Designing a minibinder against a RidA family protein

Our target is a RidA family protein from Pseudonocardia, possibly one domain of it: MSRFERTVGQSPILPGTVSANGLVFTSGLIAPAAFAAITSGAVVPASRQIVDTVATLRATLAAAGVGVEDVVKVNAYLSSADLTADWNDAFLGVWPGGGPARTTLVVGFTSPAVHFELEAVAATP

The site is largely helical. It includes the target's P32, A33, F35 and A36, and a second stretch carrying the charged R48 and D52 beside V51 and A55. Loops around G9 and V43 complete it.

We start from a minibinder of 66 residues: MKLKYIKINAKTAEVDIDEAESIDEALEDAEEYFGDPELVEEIENDIFHVAYYEKGDDEFTVVVYK

Co-folded model of the target and the binder:
Amino acid sequence: MSRFERTVGQSPILPGTVSANGLVFTSGLIAPAAFAAITSGAVVPASRQIVDTVATLRATLAAAGVGVEDVVKVNAYLSSADLTADWNDAFLGVWPGGGPARTTLVVGFTSPAVHFELEAVAATP
Amino acid sequence: MKLKYIKINAKTAEVDIDEAESIDEALEDAEEYFGDPELVEEIENDIFHVAYYEKGDDEFTVVVYK
């Protein structure tokens, strides 16, 4: 039996989740339109990327049999500090009473199309 | 082989997950689900077909896994 369980993710090298020892780890998630824009050259507004990534997180967790209520840690990566308020609003929209432990950083992404990336750790019920 | 797709309310990040026989079927079902919104833009690569919709102040995203 494999020590780890995996779900399908956003690419062949990015599983949705990897689970072990009662914990579910997502890959770094970006909005699907932003991922598509890497090769197409389309422009996807950063505010839209934040919301669509959070929605992708919900779907990714559901595929692993957990929900946002099971998340204990999030790491968010922003292309600019100007996005902090948009991310905080999205966070509070998911967890209005306070939520998982958080880390939020401004980073350089591997593509100029990407403005937001999120990863999460959930505990299985 | 059915295609997985997700229907996203862009204001709330709420999702509905479903399956369809084709991209066109997924978009038709999503359009009915959201009440015939206006298509704004489509973006795709080898993995995703993404459609953006608007209806009044509401915004929706449909992601089809190819």

Every structure and outcome here is a computed prediction, untested by experiment. Each candidate is built from the best design so far, the working design, and compared with it.

1. The binder's E41 grazes target A42, and its Y65 has no steady contact. Is it correct to say that E41Q with Y65R outperforms the starting design? It is: predicted binding improves, and this becomes the working design. Q41 and R65 hydrogen-bond to the target backbone at V43 and G9 respectively. These bonds may outweigh the packing lost at binder A10 and I47, though neither change is tested alone.

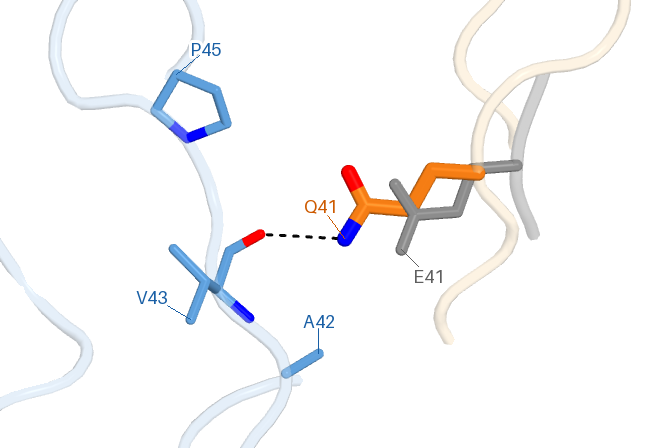
E41Q near target A42, V43 and P45, with the old side chain gray, the new one orange and target residues blue. Dashes in these pictures mark polar contacts in a single prediction; the description keeps to bonds found in a majority of the models.

2. The binder's A10 brushes target V51, while its I43 rests on target A36 and A42. What verdict would you give A10Q with I43Y? Very unfavourable: predicted binding falls steeply, and we drop the pair. No reliable binding arrangement emerges. Tyrosine may be too bulky against those alanines, but this candidate cannot separate the two changes.

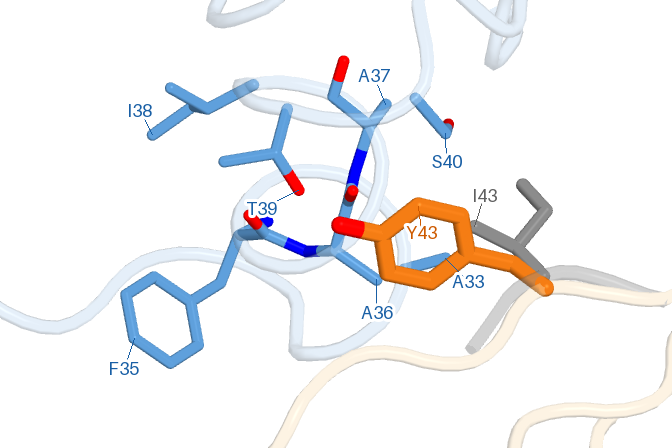
I43Y among target A33, F35, A36, A37 and S40.

3. The binder's I43 still meets target A36 and A42, and its F48 lies against target Q10, P32 and F35. Could I43V with F48Y cost the binder some grip? No, the predicted grip tightens, and we keep both. The valine adds target A33 and A37, while the tyrosine retains the old ring's partners. Perhaps the smaller side chain nestles better among the alanines, although either change could be responsible.

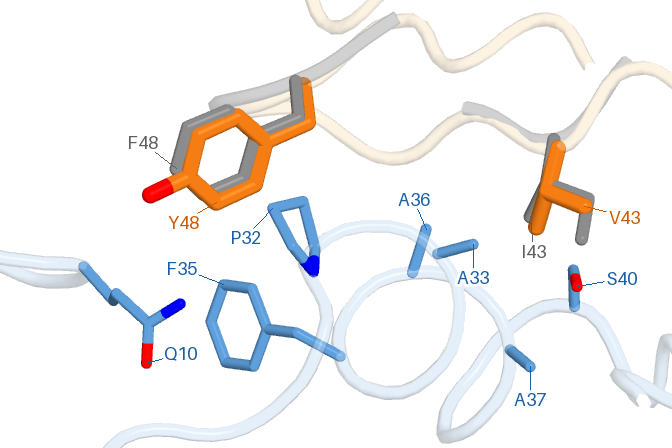
I43V and F48Y with target Q10, P32, A33, F35, A36 and A37.

4. The binder's loop residue N45 leans on target F35 and A36. Does N45A help or hurt? It hurts predicted binding badly, so N45 stays. The binder can no longer be placed with confidence. Alanine lacks the amide group, which may both fill this spot and help shape the loop.

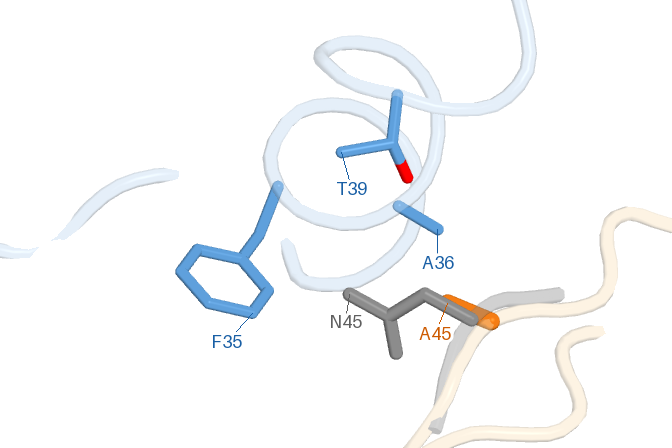
N45A beside target F35, A36 and T39.

5. Take the same asparagine, against target F35 and A36. Would you judge that N45F makes a better or a worse binder? A far worse one, by prediction, and we discard it. Again there is no dependable complex. Since small and large nonpolar replacements both fail, asparagine's particular shape or polarity probably matters.

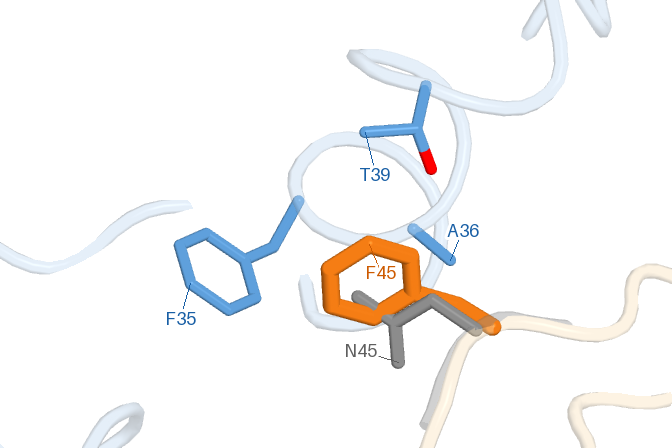
N45F beside target F35, A36 and T39.

6. The binder's E44 only skims target A36 and S40. Is it correct to say that E44M outperforms the working design? No, predicted performance is on par, and E44 remains. Methionine skims the same residues, suggesting that this position contributes little to the interface.

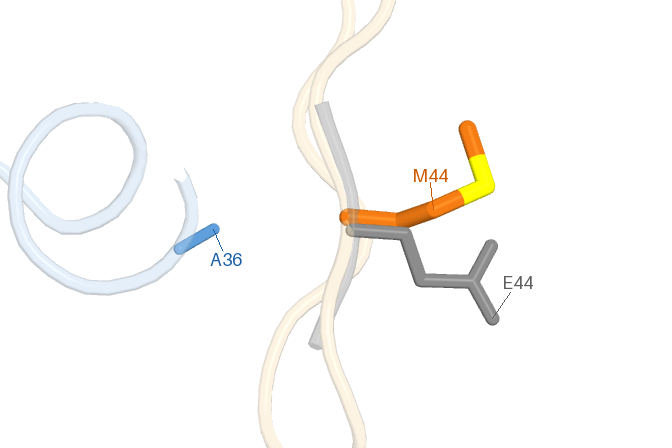
E44M near target A36.

7. The binder's Q41 hydrogen-bonds to the backbone of target V43, and its V63 sits against target P32. What is your verdict on Q41M with V63T? Unfavourable: computed binding drops sharply, and neither is kept. The binder's placement becomes uncertain. Methionine cannot replace the amide's hydrogen bond, and threonine brings a hydroxyl to a nonpolar contact, so either could be at fault.

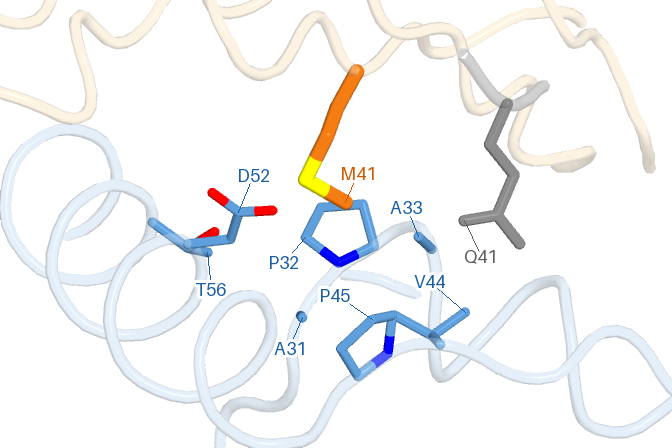
Q41M, with target residues including P32, A33, V44 and P45.

8. The binder's I6 just reaches target A59, and its A10 just reaches target R48 and V51. Could I6M with A10Q loosen the grip? No, the modelled grip tightens, and both join the working design. Binder Q10 lies along target R48 and V51 and hydrogen-bonds to target D52, while M6 brushes target A55, T56 and A59. Target R48 also gains a salt bridge with binder E54, losing hydrogen bonds to binder F60 and T61. Glutamine's polar reach plausibly helps, and suspicion for candidate 2 now leans toward I43Y.

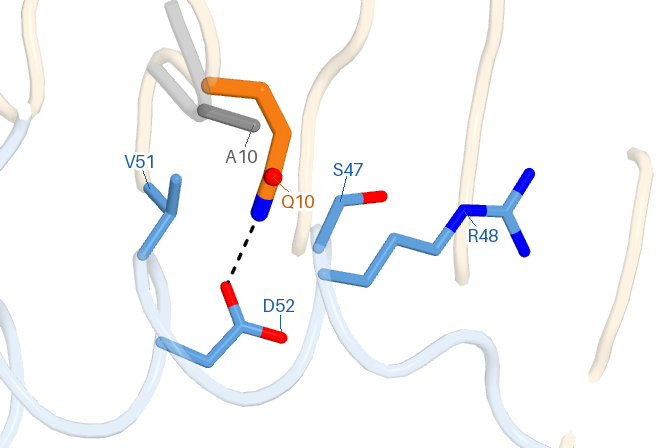
A10Q with target S47, R48, V51 and D52.

9. The binder's N45 touches target F35 and A36. Its Y52 lies against target A33, V44 and R48 and hydrogen-bonds to D52, and its E54 pairs with target R48. Do N45Q, Y52F and E54F together help or hurt? They hurt predicted binding greatly and are set aside. No trustworthy complex remains. Lengthening a sensitive loop residue, removing a hydroxyl and erasing a salt bridge could each contribute.

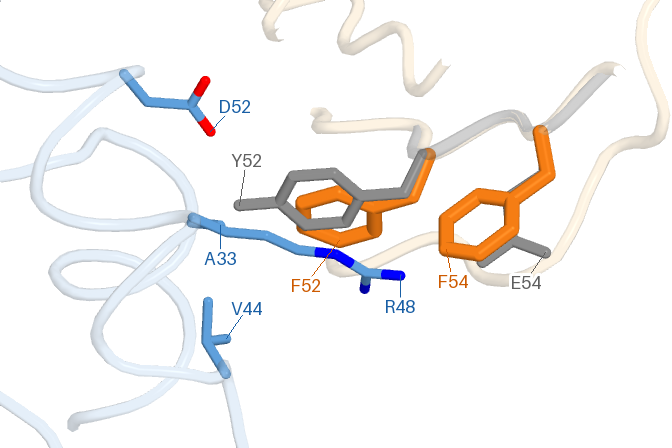
Y52F and E54F with target A33, V44, R48 and D52.

10. The binder's I8 rests on target D52 and A55, and its Q41 hydrogen-bonds to target R48 and the target backbone at V43. Do I8F and Q41Y make a better or a worse binder? A much worse one is predicted, so we keep neither. Where it sits is unclear. Either ring might crowd the interface, and the amide's bonds are presumably lost.

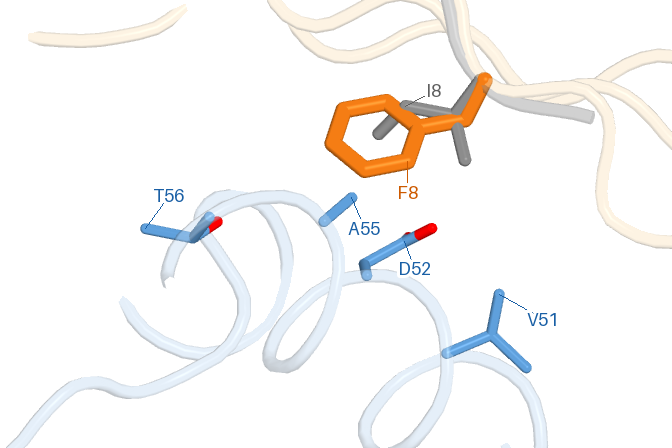
I8F near target V51, D52, A55 and T56.

11. The binder's N9 grazes target V51, while its E14 and F60 make no lasting contact. Is it correct to say that N9D, E14D and F60Y together outperform the working design? Yes, predicted binding improves, and all three are carried forward. The contacts are unchanged and do not explain the gain.

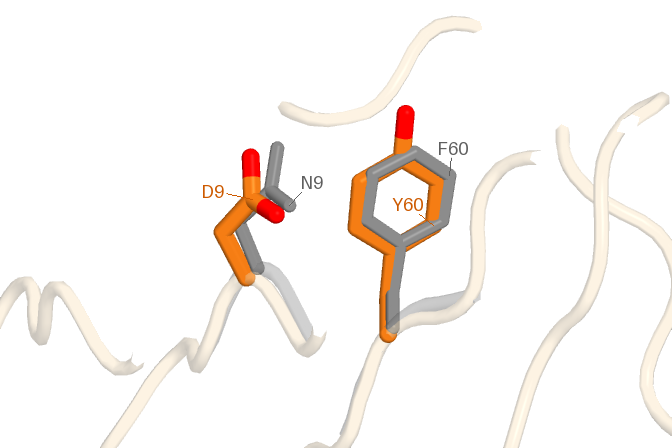
N9D and F60Y, with no target residue near enough to draw.

12. The binder's loop residue I47 presses on target F35. What verdict would you give I47Q? Strongly unfavourable: expected binding goes far down, and we reject it. Glutamine makes no steady contact, and binder Q10 loses its packing against target R48. A polar amide is probably a poor substitute for hydrocarbon beside this ring.

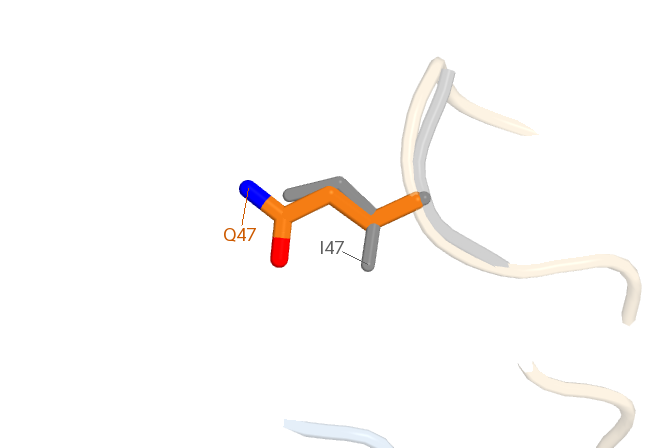
I47Q, with no target residue near enough to draw.

13. With the binder's I47 still against target F35, could I47V cost some grip? No, the predicted grip tightens, and valine enters the working design. It keeps the contact with F35. Nonpolar character seems to matter here, though the contacts do not show why the shorter side chain does better.

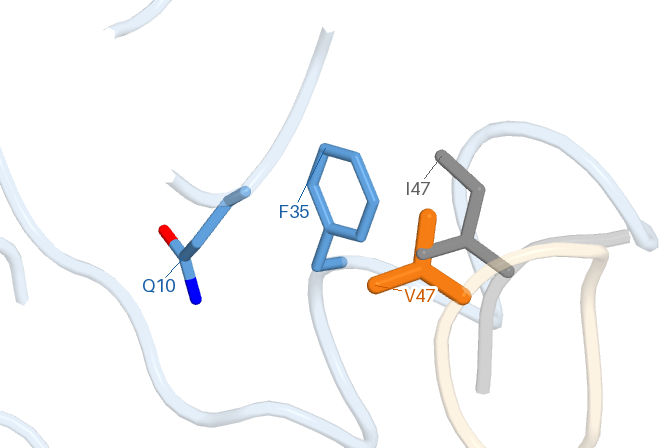
I47V with target Q10 and F35.

14. The binder's V15 touches target A55, and its E59 lies against target R48. Does V15M with E59Q help or hurt? It hurts predicted binding severely, and both are dropped. Methionine spreads over target A55, R58 and A59, Q59 still meets R48, and binder M6 loses target A55. Competition between the methionines, or the lost negative charge beside the arginine, may outweigh the added contacts.

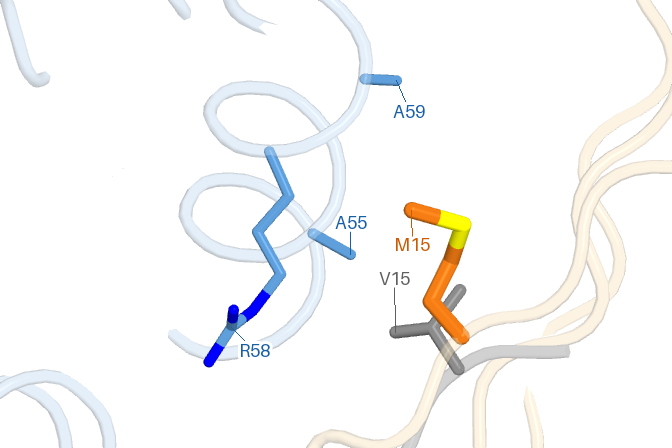
V15M with target A55, R58 and A59.

15. The binder's I8 meets target D52 and A55, and its V50 covers target P32 and A33. How would you assess I8F with V50A: a better or a worse binder? Far worse in the prediction, so the working design stands. No convincing arrangement is found. I8F has now appeared in two failing pairs, hinting at crowding, but alanine could also leave a gap over P32.

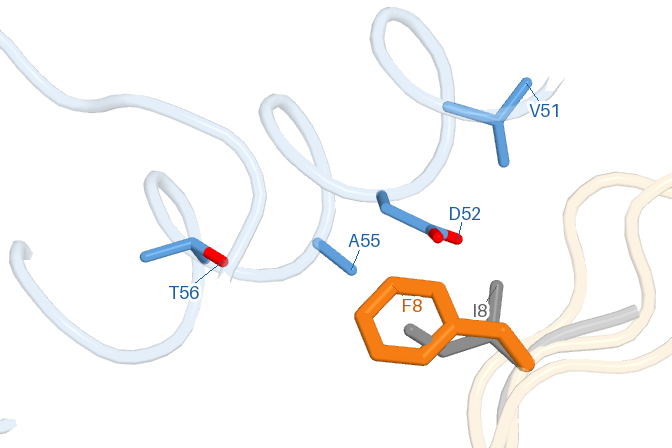
I8F beside target V51, D52, A55 and T56.

16. The binder's I8 touches target D52 and A55, and its T61 both touches and hydrogen-bonds to that aspartate. Is it correct to say that I8K with T61N outperforms the working design? No, it is predicted to underperform by a wide margin, and we discard it. The complex is too uncertain to read. Lysine may be costly to bury even near an aspartate, or asparagine may miss threonine's bonding geometry.

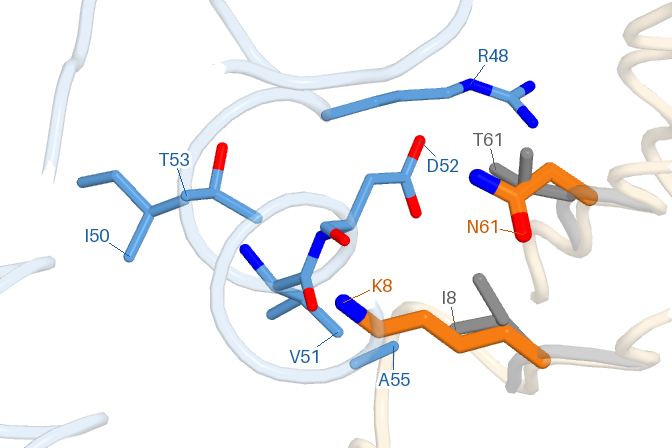
I8K and T61N with target R48, V51, D52 and A55.

17. The binder's Q10 contacts target R48, V51 and D52, and its E59 touches R48. Its Y48 covers target Q10, P32 and F35, by now hydrogen-bonding to that glutamine too. What is your verdict on Q10I, Y48V and E59Q? Unfavourable: computed binding falls a long way, and none is kept. I10 retains only target V51 and V48 only target F35, while Q59 stays against R48. Lost hydrogen bonds, ring packing and charge may all contribute.

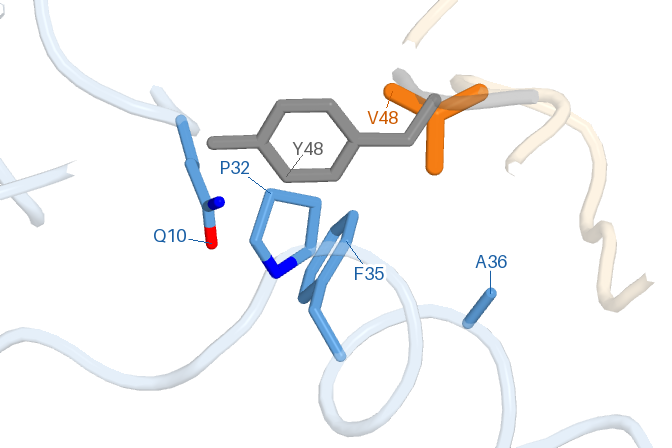
Y48V with target Q10, P32, F35 and A36.

18. The binder's Q41 bonds to the backbone of target V43, and its Y48 engages target Q10, P32 and F35. Could Q41I with Y48M cost some grip? Yes, the predicted grip loosens greatly, and we leave both behind. The binder has no reliable placement, perhaps because neither replacement supplies the old hydrogen bond and methionine lacks the flat ring.

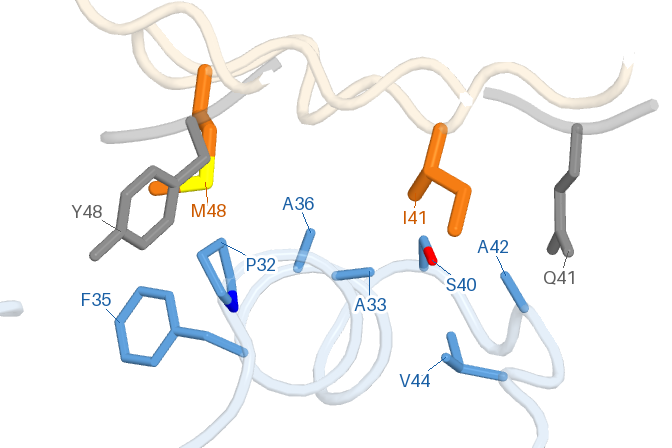
Y48M and Q41I with target P32, F35, A42 and V44.

19. The binder's M6 rests on target A55, and its V63 on target P32. Does M6L with V63R help or hurt? It hurts predicted binding heavily, and neither is adopted. No clear complex emerges. A long, charged arginine probably suits the proline contact poorly, although leucine's share is unknown.

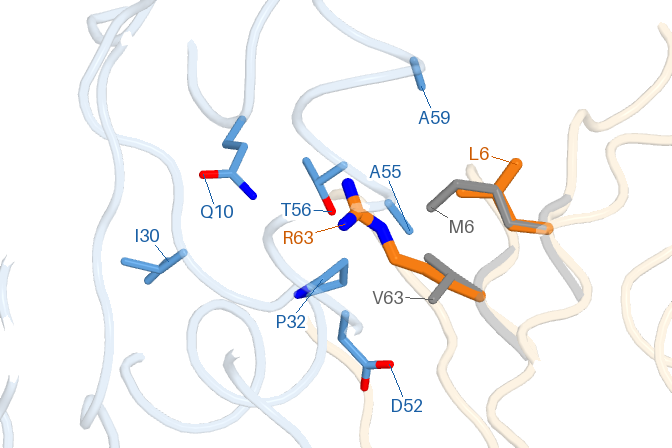
V63R and M6L with target residues including P32, A55 and A59.

The best design overall is candidate 13, which is predicted to bind far better than the start and has a confidently modelled interface. It carries I6M, N9D, A10Q, E14D, E41Q, I43V, I47V, F48Y, F60Y and Y65R.

Its sequence is: MKLKYMKIDQKTADVDIDEAESIDEALEDAEEYFGDPELVQEVENDVYHVAYYEKGDDEYTVVVRK

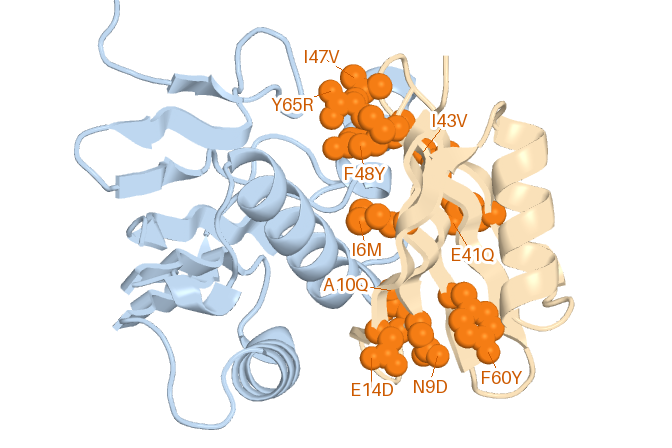
The final complex, with the target pale blue, the binder pale orange and side chains that differ from the start as orange spheres.

So what does this target want? Over its nonpolar patch from P32 to A37, the predictions favour compact hydrophobic side chains, with valines at binder positions 43, 47, 50 and 63. Alongside them belong asparagine at 45 and an aromatic ring at 48, where tyrosine can also bond to target Q10.

Around target R48 and D52, they favour polar partners: binder Q10 and T61 hydrogen-bond to the aspartate, while the acidic E54 and E59 and the ring of Y52 flank the arginine. Binder M6, I8 and V15 give target A55 a nonpolar cover, and binder Q41 and R65 bond to the backbone of the target's loops.

The clearest predicted penalties come from single changes: alanine or phenylalanine at binder position 45, and glutamine at 47. Combined changes argue more tentatively against rings at 8 or 43, polar or charged residues at 8 or 63, shrinking 48 or 50, removing the amide at 41, and neutralising the acids beside target R48.